# Reading a minibinder's interface with phosphoribosyl-AMP cyclohydrolase

The target is phosphoribosyl-AMP cyclohydrolase from Alphaproteobacteria.

Target sequence: MAATFADPAEAREQEEGLVFRPRFDAHGLVTAVVTDHETGRPLMVAHMNAEALATTIETGFAHYWSRSRQTLWKKGETSGALQSVRGIRVDCDQDAIWLSVTSAKPEDTCHTSRITCFYRKFDFESRTLVHSSS

Starting minibinder: GSGSGSDSEAERRRRKRLLRRRIRNINYMIDQLDRRLRILRRLIARVGNKDPAERRHYEDRYREFEQMKRDLKADLAEARRELAAQ

In silico complex, binder last:
């Protein structure tokens, strides 16, 4: 299936224009930053190809591209932790996507059964990771 | 509170908050799926036999959303039972 998005434009149009022009990288991917709609909490980072992005827009549910499996995946299809998309934003040159989502099972956002995949914090004193409470 | 009792109550309160949030979120998603199912039904009728591939796409999406809704309703019932047991 051919891509359904406009091609990237010159910098002024790309950064200031109103046409959605996702800039996919050399592997056909954009980075997706995912936050919780209610709290603003960062939940996960994933990747989307054109099919994943188009399917997400069409359905209103987050779909990502698995680099390791080379397949489209619907977030939460197996676990039930579906992500309903409440908002989509782009960064300035449109090579990253910000998804604001509502999760059907917030406690299963991460496959490790946590409300976020960012559950470890770098401790500057020890220079190790520490688990974050909740 | 004392150590053990206080920790158990705090844990139960956290579990209740999570369950209530889950129920709220699932109800939101079921409402969104109902709206999308109504739209798909109209699109399928409008396309009719004019474009079989487009109609099949809408029909596949319709079945997918119906299945998602069934699964969410089961999850909702489970979350409600679990909350009542708290």
């Amino acid at each position: 299936m051919a891509a359904t998005f406009a091609d990237p434009a010159e910098a002024r149009e790309q950064e200031e224009g109103l046409v959605f022009r996702p800039r996919f990288d050399a592997h056909g991917l954009v980075t997706a930053v995912v936050t919780d709609h209610e709290t603003g909490r960062p939940l996960m980072v994933a990747h989307m190809n054109a099919e994943a992005l188009a399917t997400t827009i069409e359905t209103g549910f987050a779909h990502y591209w698995s680099r390791s499996r080379q397949t489209l995946w619907k977030k939460g299809e197996t676990s039930g932790a579906l992500q309903s998309v409440r908002g989509i934003r782009v960064d300035c040159d449109q090579d990253a996507i910000w998804l604001s989502v509502t999760s059907a099972k917030p406690e299963d956002t991460c496959h490790t059964s946590r409300i976020t995949c960012f559950y470890r914090k770098f401790d500057f004193e020890s220079r190790t990771l520490v688990h974050s409470s909740s | 509170g004392s150590g053990s009792g206080s920790d158990s109550e705090a844990e139960r309160r956290r579990r209740k908050r999570l369950l209530r949030r889950r129920i709220r979120n699932i109800n939101y998603m079921i409402d969104q799926l109902d709206r999308r199912l109504r739209i798909l039904r109209r699109l399928i009728a409008r396309v009719g036999n004019k474009d079989p591939a487009e109609r099949r796409h809408y029909e596949d999406r319709y079945r997918e959303f119906e299945q998602m809704k069934r699964d969410l309703k089961a999850d909702l019932a489970e979350a409600r039972r679990e909350l009542a047991a708290q």

All structures and binding changes here are computed predictions rather than measurements.

## R22->E + L72->V

The binder's R22 lies against the target's K105, P106 and E107, forming a salt bridge with E107, while its L72 rests on target L82. What happens if one reverses charge and the other shrinks?

The mutant is expected to reduce affinity sharply, and no reliable bound structure emerges. Repulsion from E107 or poorer coverage of L82 could each contribute. The starting design remains the parent sequence, the one each mutant is built from and compared with.

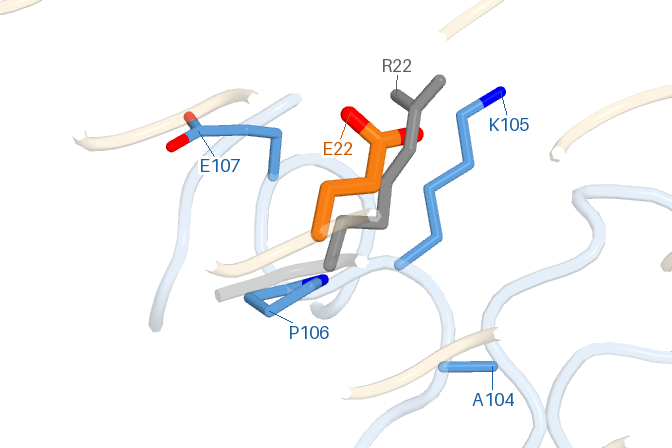
R22->E near target K105, P106 and E107, with the old side chain gray, the new one orange and target residues blue. Dashes in these pictures mark polar contacts in a single prediction; some don't hold up in repeat predictions, and the text doesn't count them.

## R61->Y

On the binder's second helix, R61 pairs with target E58 and leans on T59. Can tyrosine do that job?

Affinity is expected to fall. The ring touches both residues, but the salt bridge is gone, as is binder L72's contact with target L82. Packing alone apparently cannot replace the charge.

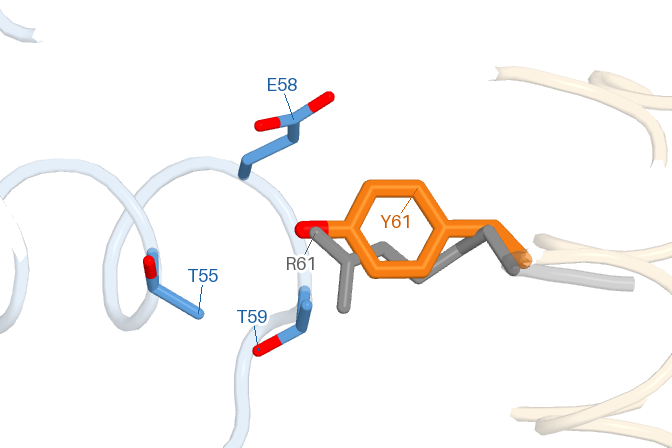
R61->Y beside target T55, E58 and T59.

## Y28->L

Y28, on the binder's first helix, lies against target R86 and hydrogen-bonds to it. Would leucine suffice?

The replacement is expected to reduce affinity. Leucine finds no lasting partner, although binder Q32 now reaches target F61 and S84. It probably lacks the reach and polar tip that suit R86.

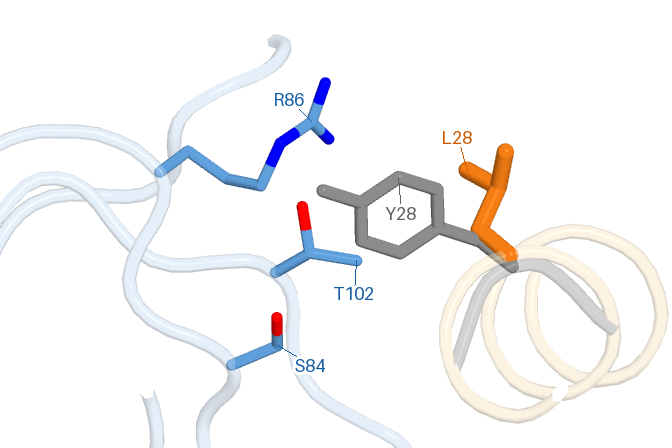
Y28->L with target S84, R86 and T102.

## S6->G + Q32->E

Neither S6 nor Q32 of the binder touches the target consistently. Can replacing them matter?

This pair is expected to enhance affinity, and the mutant becomes the parent sequence. The new residues make no stable contacts either, and binder R36 stops packing against target T59. The contacts do not explain the gain, and neither replacement can take the credit alone.

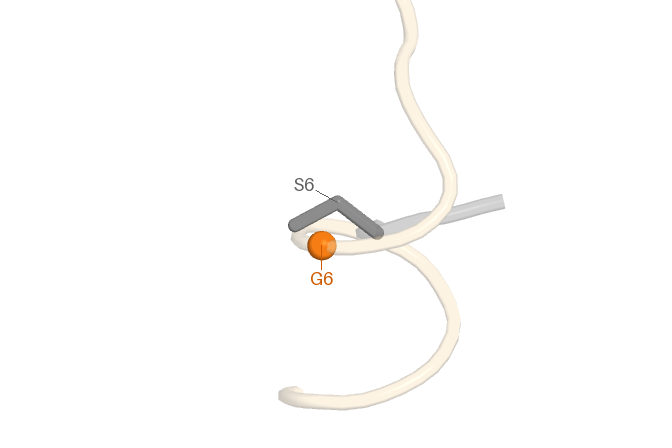
S6->G, with no target residue near enough to draw.

## R46->K + F65->L

The binder's R46 has no regular target partner, while its F65 sits against target T59. How do two chemically conservative replacements fare?

A large drop in affinity is expected. Yet L65 still touches T59, K46 stays free, and binder R36 gains contacts with target I57 and T59. The contacts offer no clear cause, though the missing aromatic ring is a suspect.

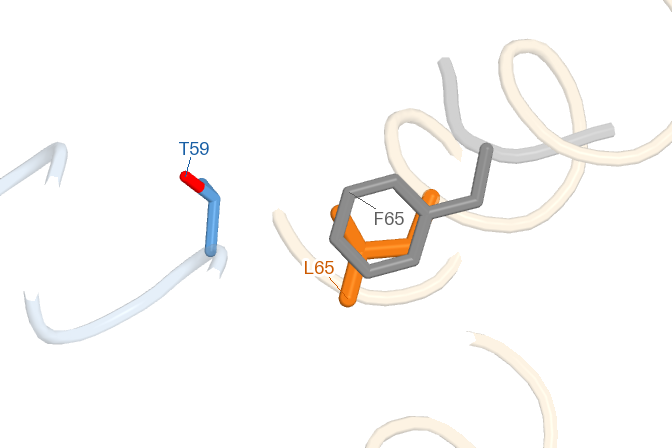
F65->L next to target T59.

## R21->L

The binder's R21 forms salt bridges with target D36 and E38 and lies against P106. Is a hydrophobic side chain enough here?

Leucine is expected to reduce affinity. It keeps the P106 contact but loses both salt bridges, suggesting that this acidic patch favors a positive partner.

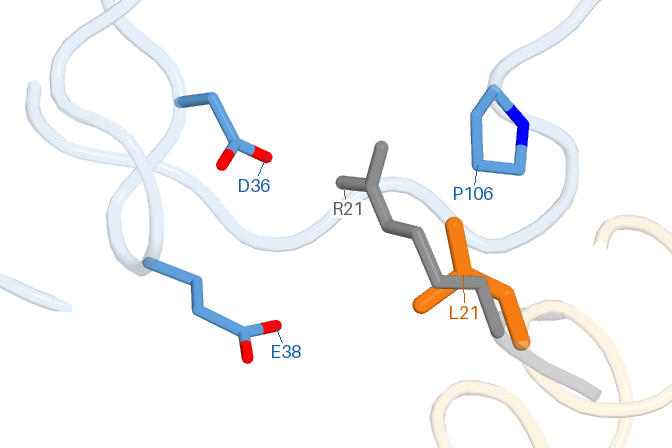
R21->L facing target D36, E38 and P106.

## R41->E

R41, on the binder's first helix, makes no persistent contact with the target. What does reversing its charge do?

Predicted affinity is essentially unchanged, so the parent sequence stays. Glutamate also finds no partner, which probably explains the tolerance. Elsewhere, binder R22 no longer sits close to the like charge of target K105.

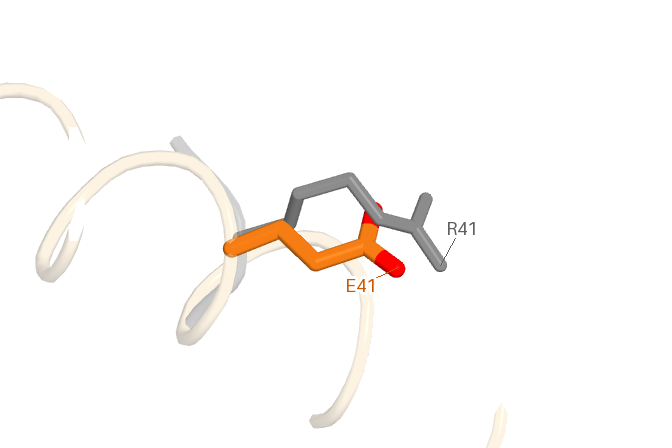
R41->E, with no target residue within drawing range.

## E64->Q

The binder's E64 forms a salt bridge with target K74. Will a neutral residue of similar shape serve?

The expected result is reduced affinity. Glutamine only grazes K74, and since size hardly changes, the missing negative charge is the likely cause.

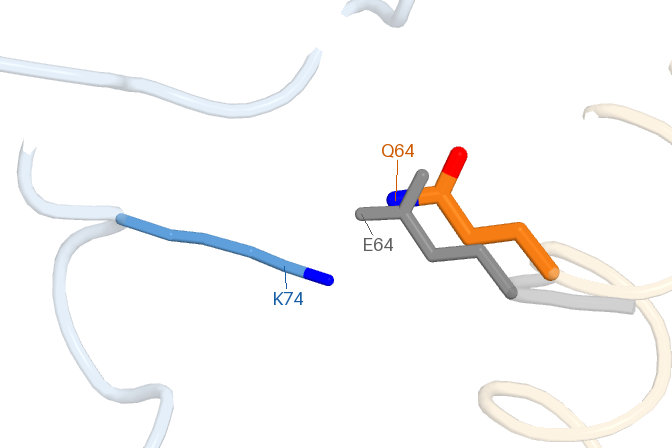
E64->Q beside target K74.

## M29->I

The binder's M29 nestles among target F61, L82, S84 and A104. How does a shorter, branched side chain fit?

Isoleucine is expected to enhance affinity and joins G6 and E32 in the parent sequence. It keeps F61, S84 and A104, trading L82 for T102. Being less flexible than methionine, it may settle into this largely nonpolar patch at a lower entropic cost.

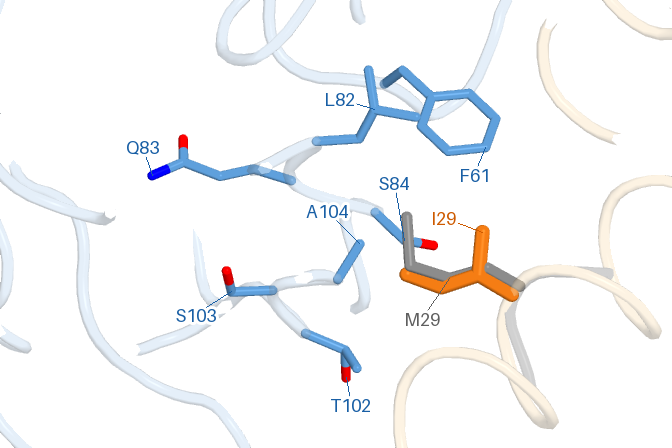
M29->I among target F61, L82, S84, T102 and A104.

## R21->A + R61->S

The binder's R21 engages target D36, E38 and P106, and its R61 engages E58 and T59. What if both become small residues?

Affinity is expected to decline. Neither new residue holds onto the target, and binder R24 loses its salt bridge with E38. New contacts from binder F65 to target F61 and binder M68 to target K74 apparently cannot compensate. This agrees with the earlier single replacements of each arginine.

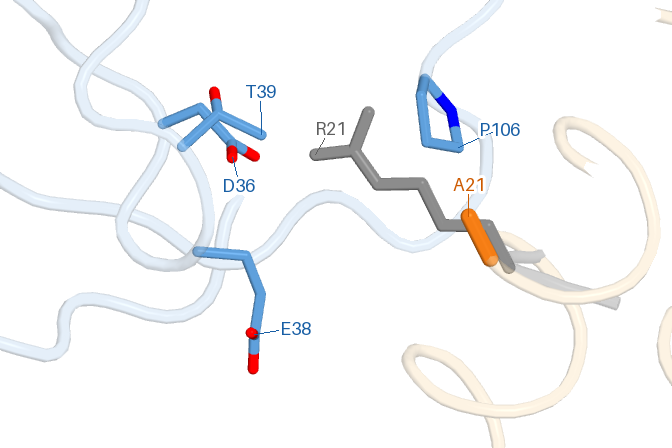
R21->A near target D36, E38, T39 and P106.

## R22->I

In the current parent sequence, R22 lies against target K105 and P106, close to the lysine's positive charge. What does isoleucine change?

No real shift in affinity is expected, and R22 stays. Isoleucine merely brushes target A104, P106 and E107. Relief from repulsion may offset lost packing, or the position may simply contribute little.

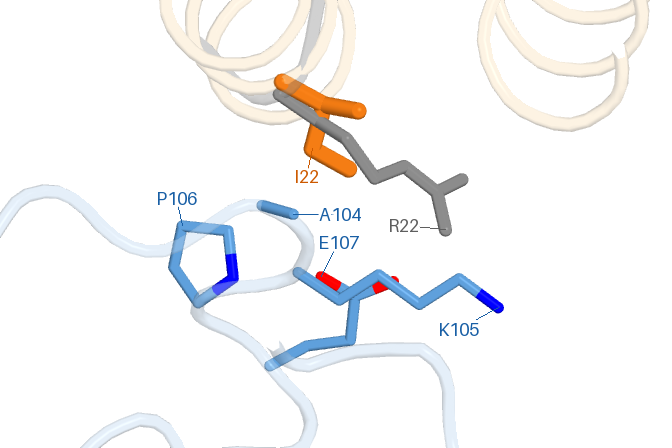
R22->I along target A104, K105, P106 and E107.

## Y28->F + L72->A

The binder's Y28 hydrogen-bonds to target R86 and now packs against both R86 and T102, while its L72 covers target L82. Can the interface spare a hydroxyl and most of a leucine?

This mutant is expected to reduce affinity severely, with no dependable binding arrangement predicted. Phenylalanine cannot make the hydroxyl's hydrogen bond, and alanine has little reach. Both mutants that shorten L72 have lost a reliable structure, which casts suspicion on that position, but each carries a second replacement.

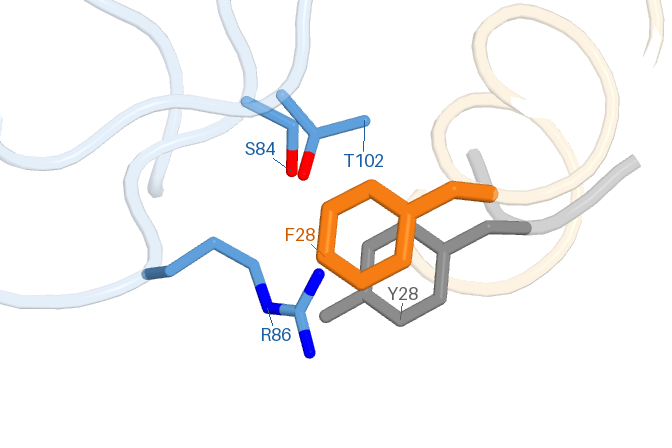
Y28->F, overlaid on the parent sequence's pose, with target S84, R86 and T102.

## F65->V

The binder's F65 rests on target T59. What happens when valine replaces it, with nothing else changed?

Expected affinity falls steeply. Valine loses touch with the target, and the salt bridge from binder E64 to target K74 disappears. Since the leucine mutant fared poorly even while touching T59, the ring may also help position the binder's second helix.

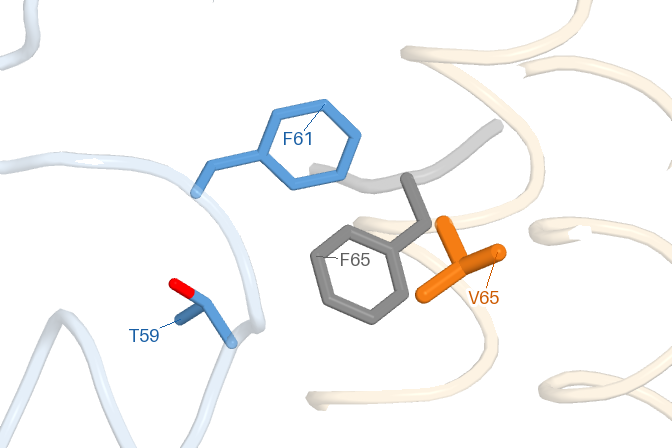
F65->V near target T59 and F61.

## R24->K

The binder's R24 forms a salt bridge with target E38. Can lysine stand in?

Affinity is expected to hold about steady, and the parent sequence keeps R24. Lysine makes the same salt bridge, so either positive side chain seems adequate.

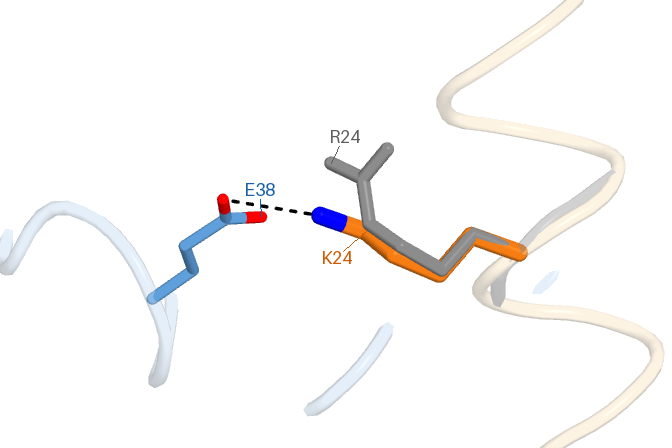
R24->K opposite target E38.

## R15->Y + M68->F

The binder's R15 pairs with target E107, and its M68 lies across target F61 and L82. How do two aromatic residues perform?

Together they are expected to reduce affinity. Y15 loses the salt bridge, while F68 keeps both partners and adds target K74, and binder F65 reaches target F61. The lost charge pair may outweigh the added packing, or the rigid ring at 68 may fit less well.

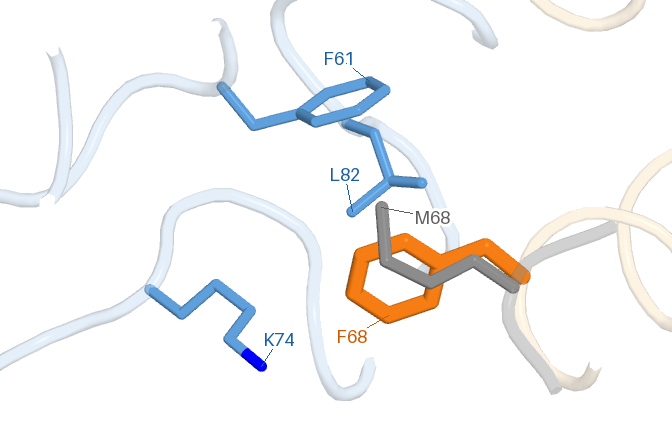
M68->F among target F61, K74 and L82.

## N25->S + D75->E

The binder's N25 touches target T102 and hydrogen-bonds to the backbone of S103, while its D75 only skims target G80. What follows from shortening one and lengthening the other?

Lower affinity is expected. S25 hardly reaches T102 or S103, E75 has no stable partner, and binder R21 leaves target P106. The lost backbone hydrogen bond is a plausible cause, although N25->S is not tested alone.

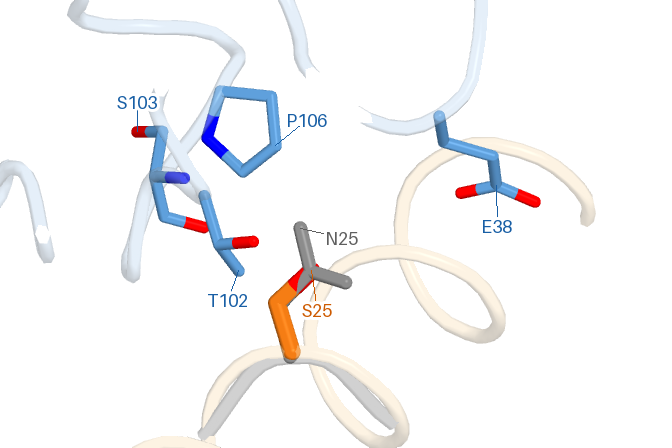
N25->S beside target E38, T102, S103 and P106.

## R14->V + M68->Q

The binder's R14 has no consistent target contact, whereas its M68 spans target F61 and L82. Are valine and glutamine workable substitutes?

The pair is expected to reduce affinity. V14 remains free, and Q68 keeps L82 but loses F61, which binder F65 now touches. A polar amide probably suits this hydrophobic surface less than methionine does, though valine's weaker preference for helices could also matter.

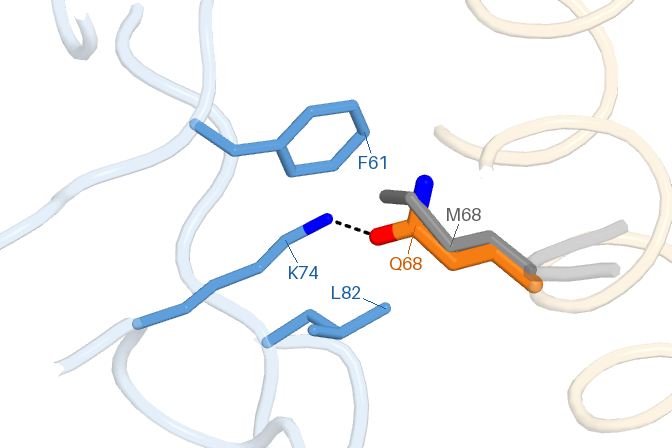
M68->Q with target F61, K74 and L82.

## Y28->D + R61->S

The binder's Y28 contacts target R86 and T102, and its R61 contacts E58 and T59. What happens with aspartate near the target's arginine and serine near its glutamate?

A major loss of affinity is expected. Neither new residue maintains a contact, and binder M68 comes away from target L82. Aspartate has the complementary charge for R86 but is probably too short to use it, while serine gives up the E58 salt bridge.

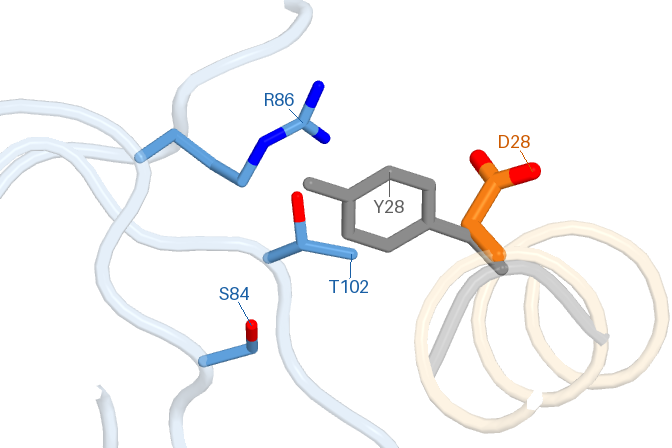
Y28->D near target S84, R86 and T102.

## R22->Q

The binder's R22 rests on target K105 and P106, with like charges close together. Does neutral glutamine make a difference?

Expected affinity stays much the same, and R22 is retained. Glutamine preserves both contacts without the repulsion. Together with the isoleucine result, this suggests that position 22 does not need a positive charge.

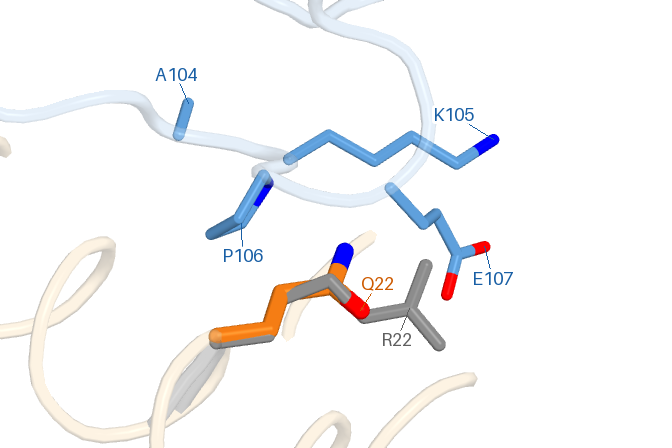
R22->Q alongside target A104, K105, P106 and E107.

## What this target wants from a binder

The best design carries S6->G + Q32->E + M29->I and is expected to have much higher affinity than the starting minibinder, with a confidently predicted interface.

Its sequence: GSGSGGDSEAERRRRKRLLRRRIRNINYIIDELDRRLRILRRLIARVGNKDPAERRHYEDRYREFEQMKRDLKADLAEARRELAAQ

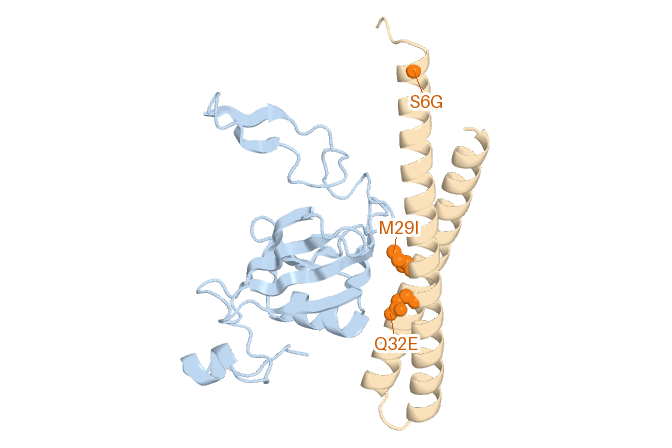
The final complex, with the target pale blue, the binder pale orange and side chains that differ from the start as orange spheres.

The predictions favor a hydrophobic center around the target's F61, L82 and A104, covered by the binder's I26, I29, L33, M68 and L72. Isoleucine is preferred to methionine at 29. Methionine at 68 and leucine at 72 look worth keeping, though both are tested only in double mutants. The large aromatic F65 is favored against target T59.

Around that center, the predictions favor long side chains with complementary chemistry. These are binder R21 for target D36 and E38, arginine or lysine at 24 for E38, R61 for E58, E64 for K74, and Y28 for R86. Double mutants give weaker support to binder N25 at the backbone of target S103 and binder R15 at E107. Binder R36 and H57 add hydrogen bonds around target E58 and T59 but are untested.

Binder position 22 tolerates isoleucine or glutamine, and 41 tolerates glutamate. G6 and E32 are favored as a pair, for reasons the contacts do not reveal. The predictions argue against shrinking F65 or Y28, neutralizing R21, R61 or E64, and assuming that additional contacts will make up for a lost salt bridge.